Designing a minibinder against an ASCH domain-containing protein

The target is an ASCH domain-containing protein, or possibly one domain of it: MGEIDPEALLPNEHVRNAVREGEVTQLSRGATTRYAETGDTFELDGEAFEIVAVEERTLGELTDADARREGSADLEAYRERMVAVHPGDFEWDEESAIVSYRFERR

The starting minibinder: SRFRVRNKRKGGEIVEVDADELKRILRERGLIEEEEYFSDAFWARLFAALLEGDIERALRLLAAALMRIRDEEFLRRAKEALEEFLRRQ

The predicted pose of the binder on its target:
Amino acid sequence: MGEIDPEALLPNEHVRNAVREGEVTQLSRGATTRYAETGDTFELDGEAFEIVAVEERTLGELTDADARREGSADLEAYRERMVAVHPGDFEWDEESAIVSYRFERR
Amino acid sequence: SRFRVRNKRKGGEIVEVDADELKRILRERGLIEEEEYFSDAFWARLFAALLEGDIERALRLLAAALMRIRDEEFLRRAKEALEEFLRRQ
């Protein structure tokens, strides 16, 4: 268990703002890199957060509930955002490996 | 970046719209950062919605891209920016 750099897990300022505001409590990242383990902590503007779950899965296993924890109204909106913000021709591959990090303000 | 879009508000005339102009309006109103990135697919969908007169759809696309779908103040200000852009077209 340790303190992590919040910018490594949450690289986008919009994501960090949403976490600070309590609107985002989960972020999924590609599985190539592991950014945190359960029990790790990070700070945003002096407020502490703790990683409470780390789940290895695929994009196809995400649900509407996951999308809502990640700041989207539902999974359709989540996919639409992925298309909007990724460079190039983004393709939603349901077998792509991801890791979902859920966190809570301490 | 410029996009050629059918303007259904004006009888289907094909017009050329400038994403940099909309970015500038949004930036001047403090709604996006200077280095904000949006894909070409995003711009095409946004301008199609705007030029069909579907402001709410365009607003939804923008708010989703910026993770502000529940931010009422952002939505109000962003809608005003989109309306300003349309008046300039």

Every structure and binding outcome described here is a computed prediction, and none has been measured.

Trial 1. A65G removes the methyl group of Ala65, in helix 3 of the binder. The starting design has no reliable placement on the target, so its contacts cannot be assigned. Carrying A65G, the modelled complex appears less stable, and the starting sequence remains the working design. The variant's placement is also uncertain, but glycine tends to loosen helices, which may be the cost here.

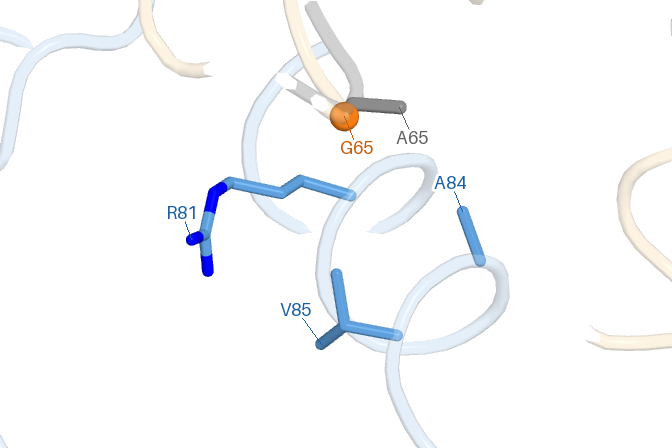
The A65G edit with target residues Arg81, Ala84 and Val85; close-ups show the old side chain in gray, the new one in orange and the target's residues in blue. Only one of the repeated predictions is pictured each time, with dashes for its possible hydrogen bonds; the text follows the consensus of the predictions, so the two can differ.

Trial 2. F38L replaces an aromatic loop residue of the binder, whose partners are unknown, with a smaller aliphatic one. The variant is predicted to bind about as well as the working design, and the edit is not kept. Its position on the target stays unresolved. The ring seems to offer little over leucine at this stage.

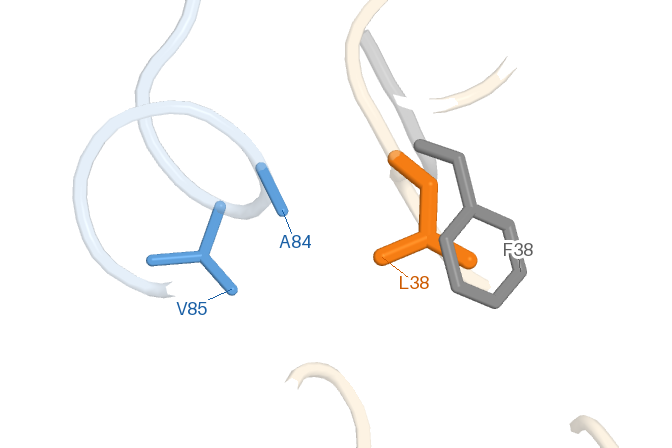
The F38L edit with target residues Ala84 and Val85.

Trial 3. E36D and Y37D shorten an acidic side chain in the same binder loop and turn its aromatic neighbour into another acid. Neither old residue has assignable contacts. Predicted binding deteriorates, and both edits are dropped. The variant has no dependable pose, and the effects of the two edits cannot be separated.

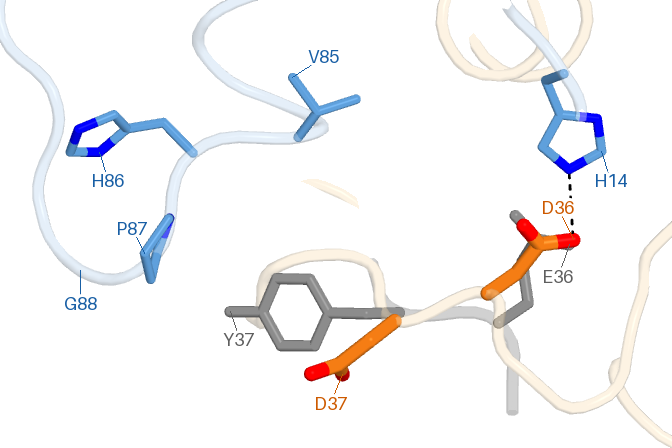
The E36D and Y37D edits with target residues His14, Val85, His86, Pro87 and Gly88.

Trial 4. A65D puts a negative charge in helix 3 in place of binder Ala65, whose surroundings are still undefined. The variant's predicted affinity decreases, so alanine stays. No trustworthy contacts emerge. Aspartate is a poor helix former and is costly to bury, and either property could contribute.

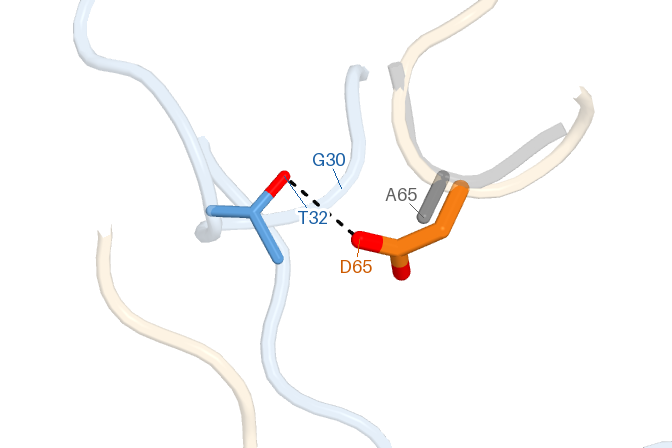
The A65D edit with target residues Gly30 and Thr32, with the old binder laid onto the new pose.

Trial 5. S39M exchanges the binder's small, polar loop residue Ser39, which has no established partner, for a long hydrophobic one. With this edit, the computed complex looks less stable than that of the working design, and serine is retained. The pose remains too uncertain to show whether added bulk or the missing hydroxyl matters more.

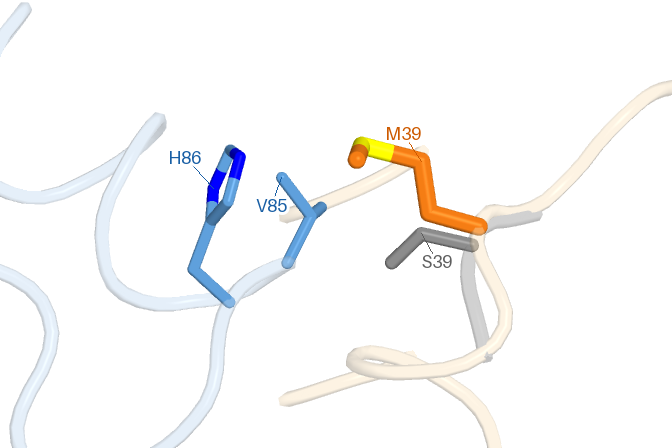
The S39M edit with target residues Val85 and His86, with the old binder superimposed on the new pose.

Trial 6. M67F places a rigid ring just after binder helix 3, where the flexible Met67 has no defined contacts. In the prediction, this variant behaves as a compromised binder and is set aside. It does not dock convincingly either, so contacts cannot explain the result, though hydrophobicity alone seems insufficient here.

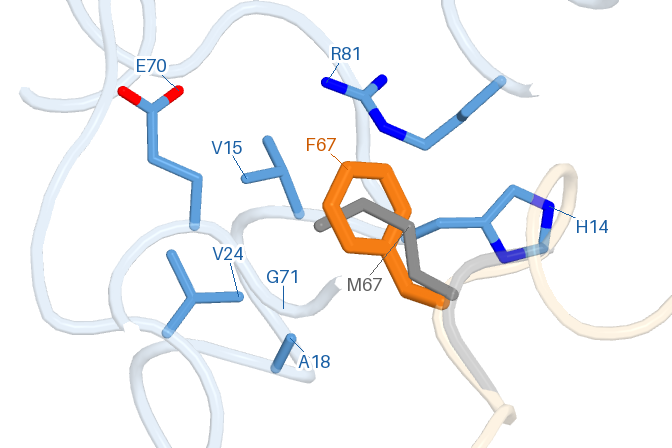
The M67F edit with target residues His14, Val15, Ala18, Val24, Glu70, Gly71 and Arg81.

Trial 7. A65T and I69Y put a branched, polar residue in binder helix 3 and an aromatic one in the following loop. Neither old residue has known partners. Predicted binding improves, and the double variant becomes the working design. The binder now takes a well-defined pose, with Thr65 against target Ala84 and Tyr69 lying on target Gly71, Ser72 and Ala73. Such small residues leave the backbone accessible, which plausibly suits a flat ring, but this trial alone cannot credit either edit.

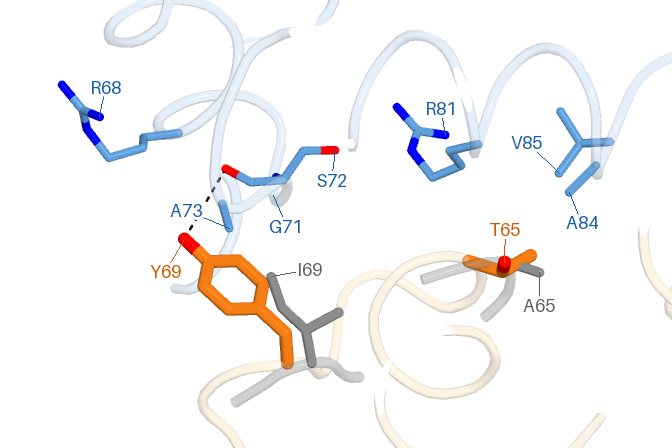
The A65T and I69Y edits with target residues Arg68, Gly71, Ser72, Ala73, Arg81, Ala84 and Val85.

Trial 8. Y37M replaces the binder's loop residue Tyr37, which rests against target Val85, His86 and Pro87. Predicted affinity falls sharply, and tyrosine stays. The variant can no longer be placed with confidence. Aromatic rings stack well on proline, and a flexible methionine probably cannot supply the same broad surface.

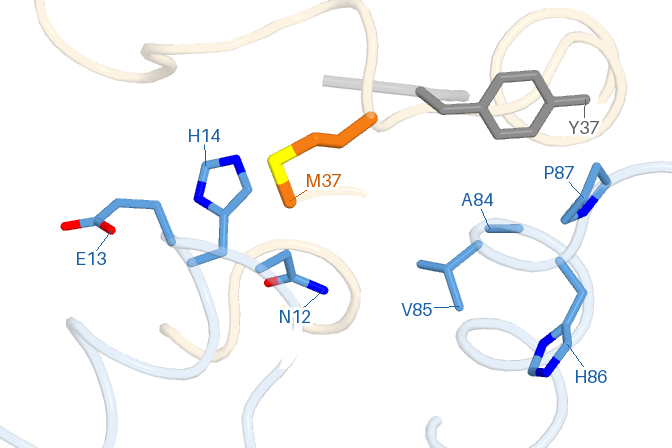
The Y37M edit with target residues Asn12, Glu13, His14, Ala84, Val85, His86 and Pro87.

Trial 9. Y69W enlarges the binder ring that covers target Gly71, Ser72 and Ala73. Carrying Y69W, the modelled complex appears more stable, and the edit joins the working design. Trp69 still lies against Ser72 and Ala73 and now forms a hydrogen bond to the backbone of Gly71. The indole likely suits this target loop because it combines a wide face with a well-placed NH donor.

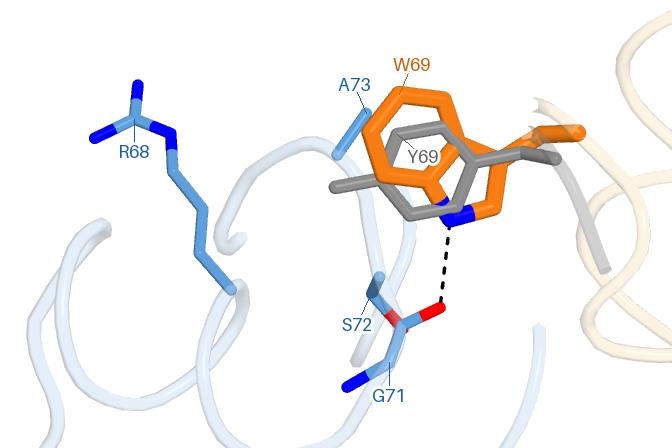
The Y69W edit with target residues Arg68, Gly71, Ser72 and Ala73.

Trial 10. M67Q substitutes a polar side chain of similar length for binder Met67, which now nestles against target His14, Val15 and Arg81. The variant is predicted to be a poorer binder and is discarded. Gln67 makes hydrogen bonds to target His14 and the Glu70 backbone, and touches Val24 and Arg81. These bonds may not repay the cost of stripping water from an amide and giving up methionine's nonpolar fit.

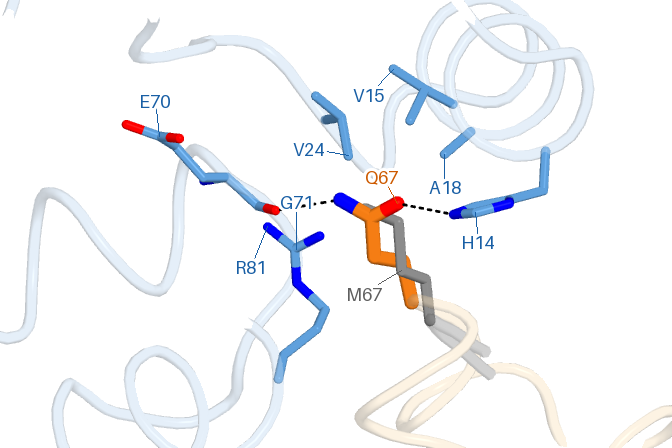
The M67Q edit with target residues His14, Val15, Ala18, Val24, Glu70, Gly71 and Arg81.

Trial 11. S39Q lengthens binder Ser39, whose hydroxyl forms hydrogen bonds to the backbone of target Val83 and Ala84. The serine also sits against Ala84 and shares a backbone-to-backbone hydrogen bond with it. Computed binding deteriorates greatly, so the edit is rejected. The defined pose is lost. Such a close approach of two backbones probably needs a short side chain, which would also fit the earlier result with methionine.

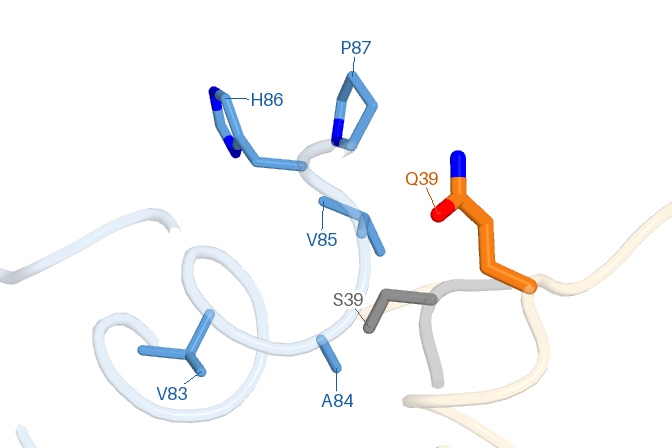
The S39Q edit with target residues Val83, Ala84, Val85, His86 and Pro87.

Trial 12. F42E and R45Y both alter binder helix 2, where Phe42 leans on target Ala84 and Arg45 lies against target Glu80 in a salt bridge. Expected affinity drops steeply, and neither edit is kept. No reliable pose remains. The pair removes a hydrophobic contact and a favorable charge while adding an acid near Glu80; any of these could matter, and their shares are unknown.

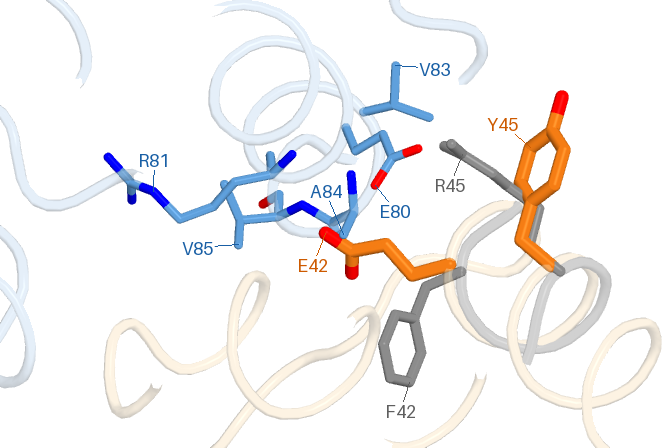
The F42E and R45Y edits with target residues Glu80, Arg81, Val83, Ala84 and Val85, with the variant laid onto the earlier design's pose.

Trial 13. T65A returns binder Thr65, which contacts target Ala84, to the original alanine. The modelled complex appears far more stable, and this variant, still carrying Trp69, becomes the working design. Ala65 only grazes target Arg81, Ala84 and Val85, but contacts shift elsewhere. Binder Arg57 gains a salt bridge to target Glu80, while binder Arg45 and Ala64 meet target Val83 and Ala77, respectively. Binder Tyr37 leaves target Val85, and binder Ser39 gives up its packing and side-chain hydrogen bond with target Ala84. Alanine probably supports helix 3 and lets it seat more closely, suggesting that trial 7 gained despite its threonine.

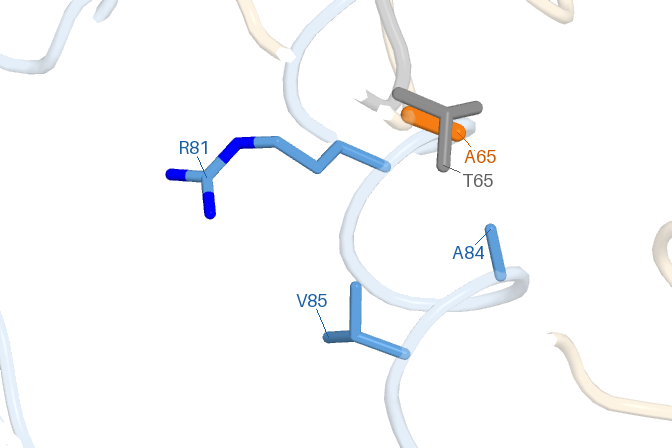
The T65A edit with target residues Arg81, Ala84 and Val85.

Trial 14. Y37D and R45K change binder Tyr37, which rests on target Pro87, and binder Arg45, which pairs with target Glu80 and touches Val83. The variant is modelled as a weaker binder, and the working design stands. Asp37 has no lasting target contact, while Lys45 keeps the salt bridge but loses Val83. Binder Phe38 now meets target Ala84, and the backbone of binder Ala65 forms a hydrogen bond to target Arg81. Lost packing may outweigh these gains, although neither edit is isolated.

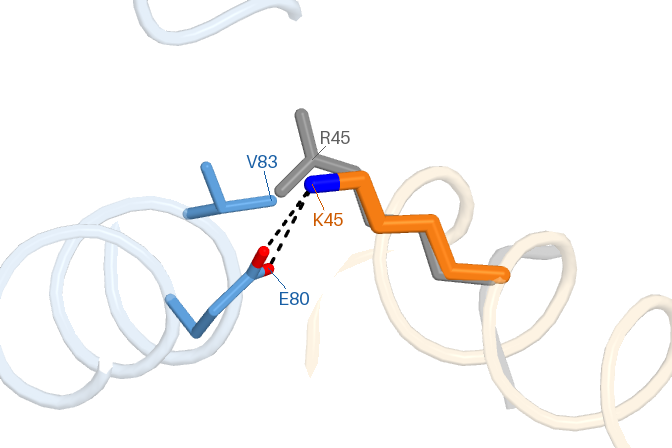
The R45K edit with target residues Glu80 and Val83.

Trial 15. R60F puts an aromatic ring on binder helix 3 in place of Arg60, which makes no persistent contact with the target. Predicted binding improves, and the edit is carried forward. Phe60 settles against target Glu76 and Ala77, and binder Ser39 regains its packing with target Ala84. The ring probably extends the interface by covering the methyl group of Ala77 and the nonpolar stem of Glu76.

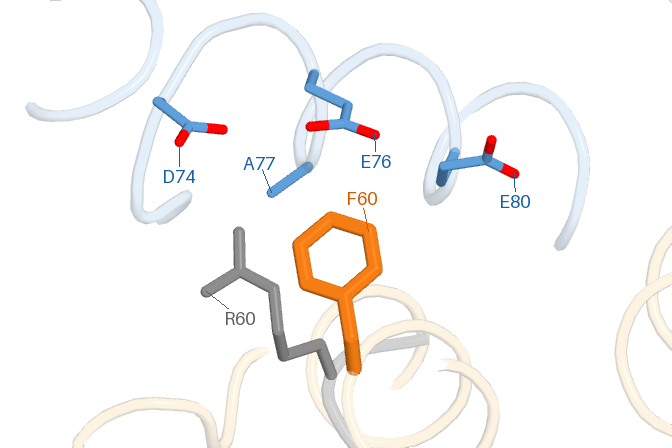
The R60F edit with target residues Asp74, Glu76, Ala77 and Glu80.

Trial 16. R70P replaces the binder's loop residue Arg70, the salt-bridge partner of target Glu23. Computed affinity decreases greatly, so arginine stays. The variant lacks a credible pose. Proline removes the charge and also restricts the backbone beside binder Trp69, so the loss may reflect loop shape as well as the missing salt bridge.

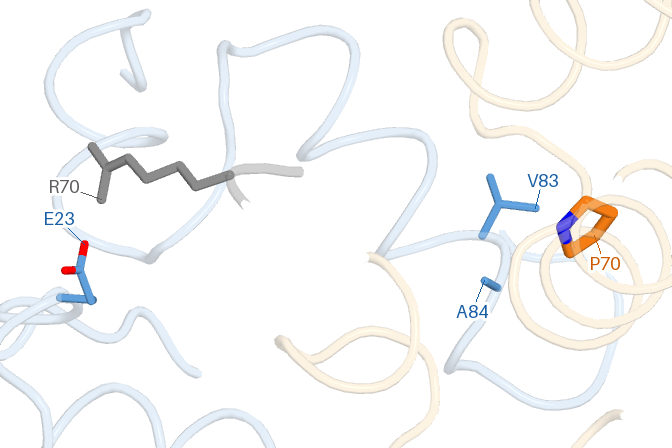
The R70P edit with target residues Glu23, Val83 and Ala84, with the variant superimposed on the earlier design's pose.

Trial 17. A65W installs the largest side chain at binder Ala65, which lightly brushes target Arg81 and Ala84. Carrying A65W, the predicted complex appears far less stable, and the edit is dropped. The binder's placement becomes uncertain again. Alanine's light contact probably marks a narrow gap between helices, with no room for an indole.

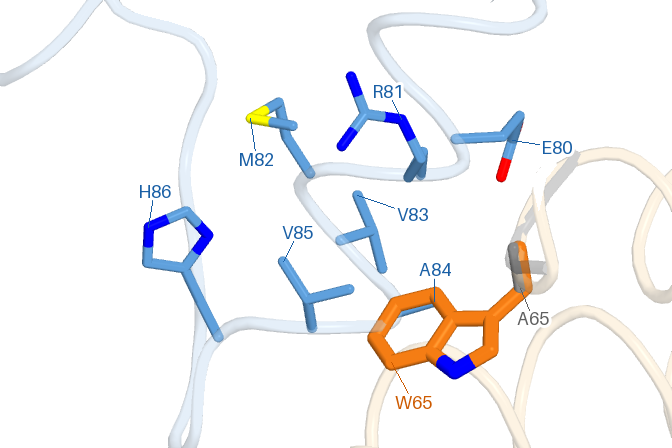
The A65W edit with target residues Glu80 through His86, with the variant laid onto the earlier design's pose.

Trial 18. M67F is tried again, now with binder Met67 lying among target His14, Val15, Gly71 and Arg81. The variant is predicted to be a much poorer binder, and methionine is retained. Phe67 touches the same target residues, while binder Ser39 loses its packing against target Ala84. These contacts hardly explain so large a loss. Perhaps the rigid ring cannot adapt to the site as methionine does.

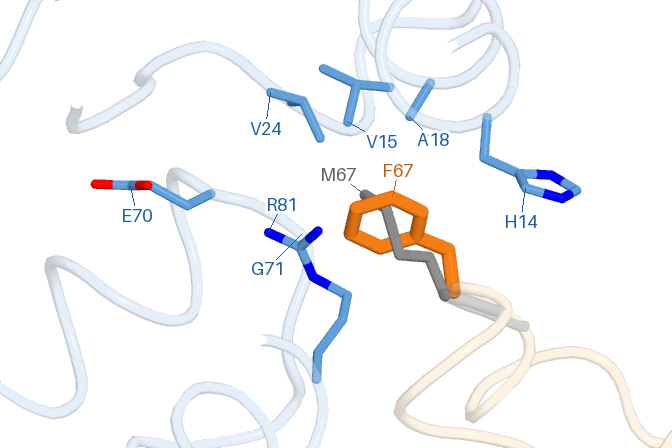
The M67F edit in the current working design, with target residues His14, Val15, Ala18, Val24, Glu70, Gly71 and Arg81.

The best design overall comes from trial 15 and differs from the start only by R60F and I69W. It has a confidently modelled interface and is predicted to bind far better than the starting design.

Its sequence: SRFRVRNKRKGGEIVEVDADELKRILRERGLIEEEEYFSDAFWARLFAALLEGDIERALFLLAAALMRWRDEEFLRRAKEALEEFLRRQ

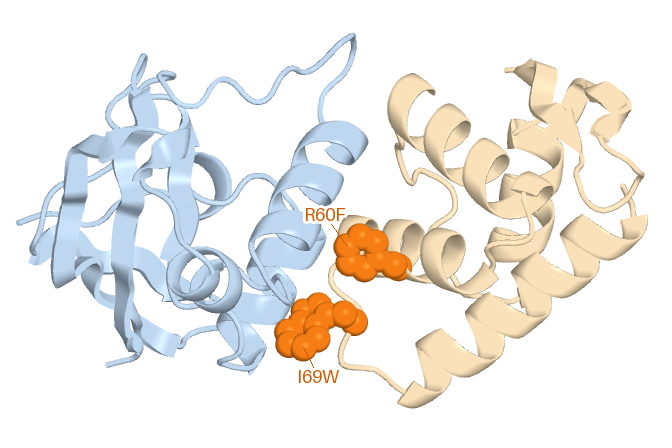
The whole final complex, with the target in pale blue, the binder in pale orange and the side chains that differ from the start as orange spheres.

The predictions favor a binder that fits closely along the target helix running from Glu76 to Val85. On the binder, Phe60 covers target Glu76 and Ala77, while Phe42, Leu61 and Ala64 meet target Ala84, Glu80 and Ala77, respectively. Positive side chains complement the acids there, with binder Arg45 pairing with Glu80 and binder Arg57 with both Glu76 and Glu80. Of these binder positions, only 60 is tested on its own. Binder position 65 favors alanine over glycine, aspartate, threonine and tryptophan, apparently needing a small residue that supports a helix.

In the binder's loops, the predictions favor tyrosine at 37 against target Pro87 and a short serine at 39 to bond with the target backbone. They also favor a flexible, nonpolar methionine at 67, tryptophan at 69 over target Gly71 to Ala73, and arginine at 70 opposite target Glu23. Binder Glu36 and Leu66 add contacts with target His14. The edits to avoid, by these predictions, are those that add bulk at 39 or 65, remove the ring at 37, put an amide or a rigid ring at 67, place proline at 70, or combine an acid at 42 with loss of the positive charge at 45.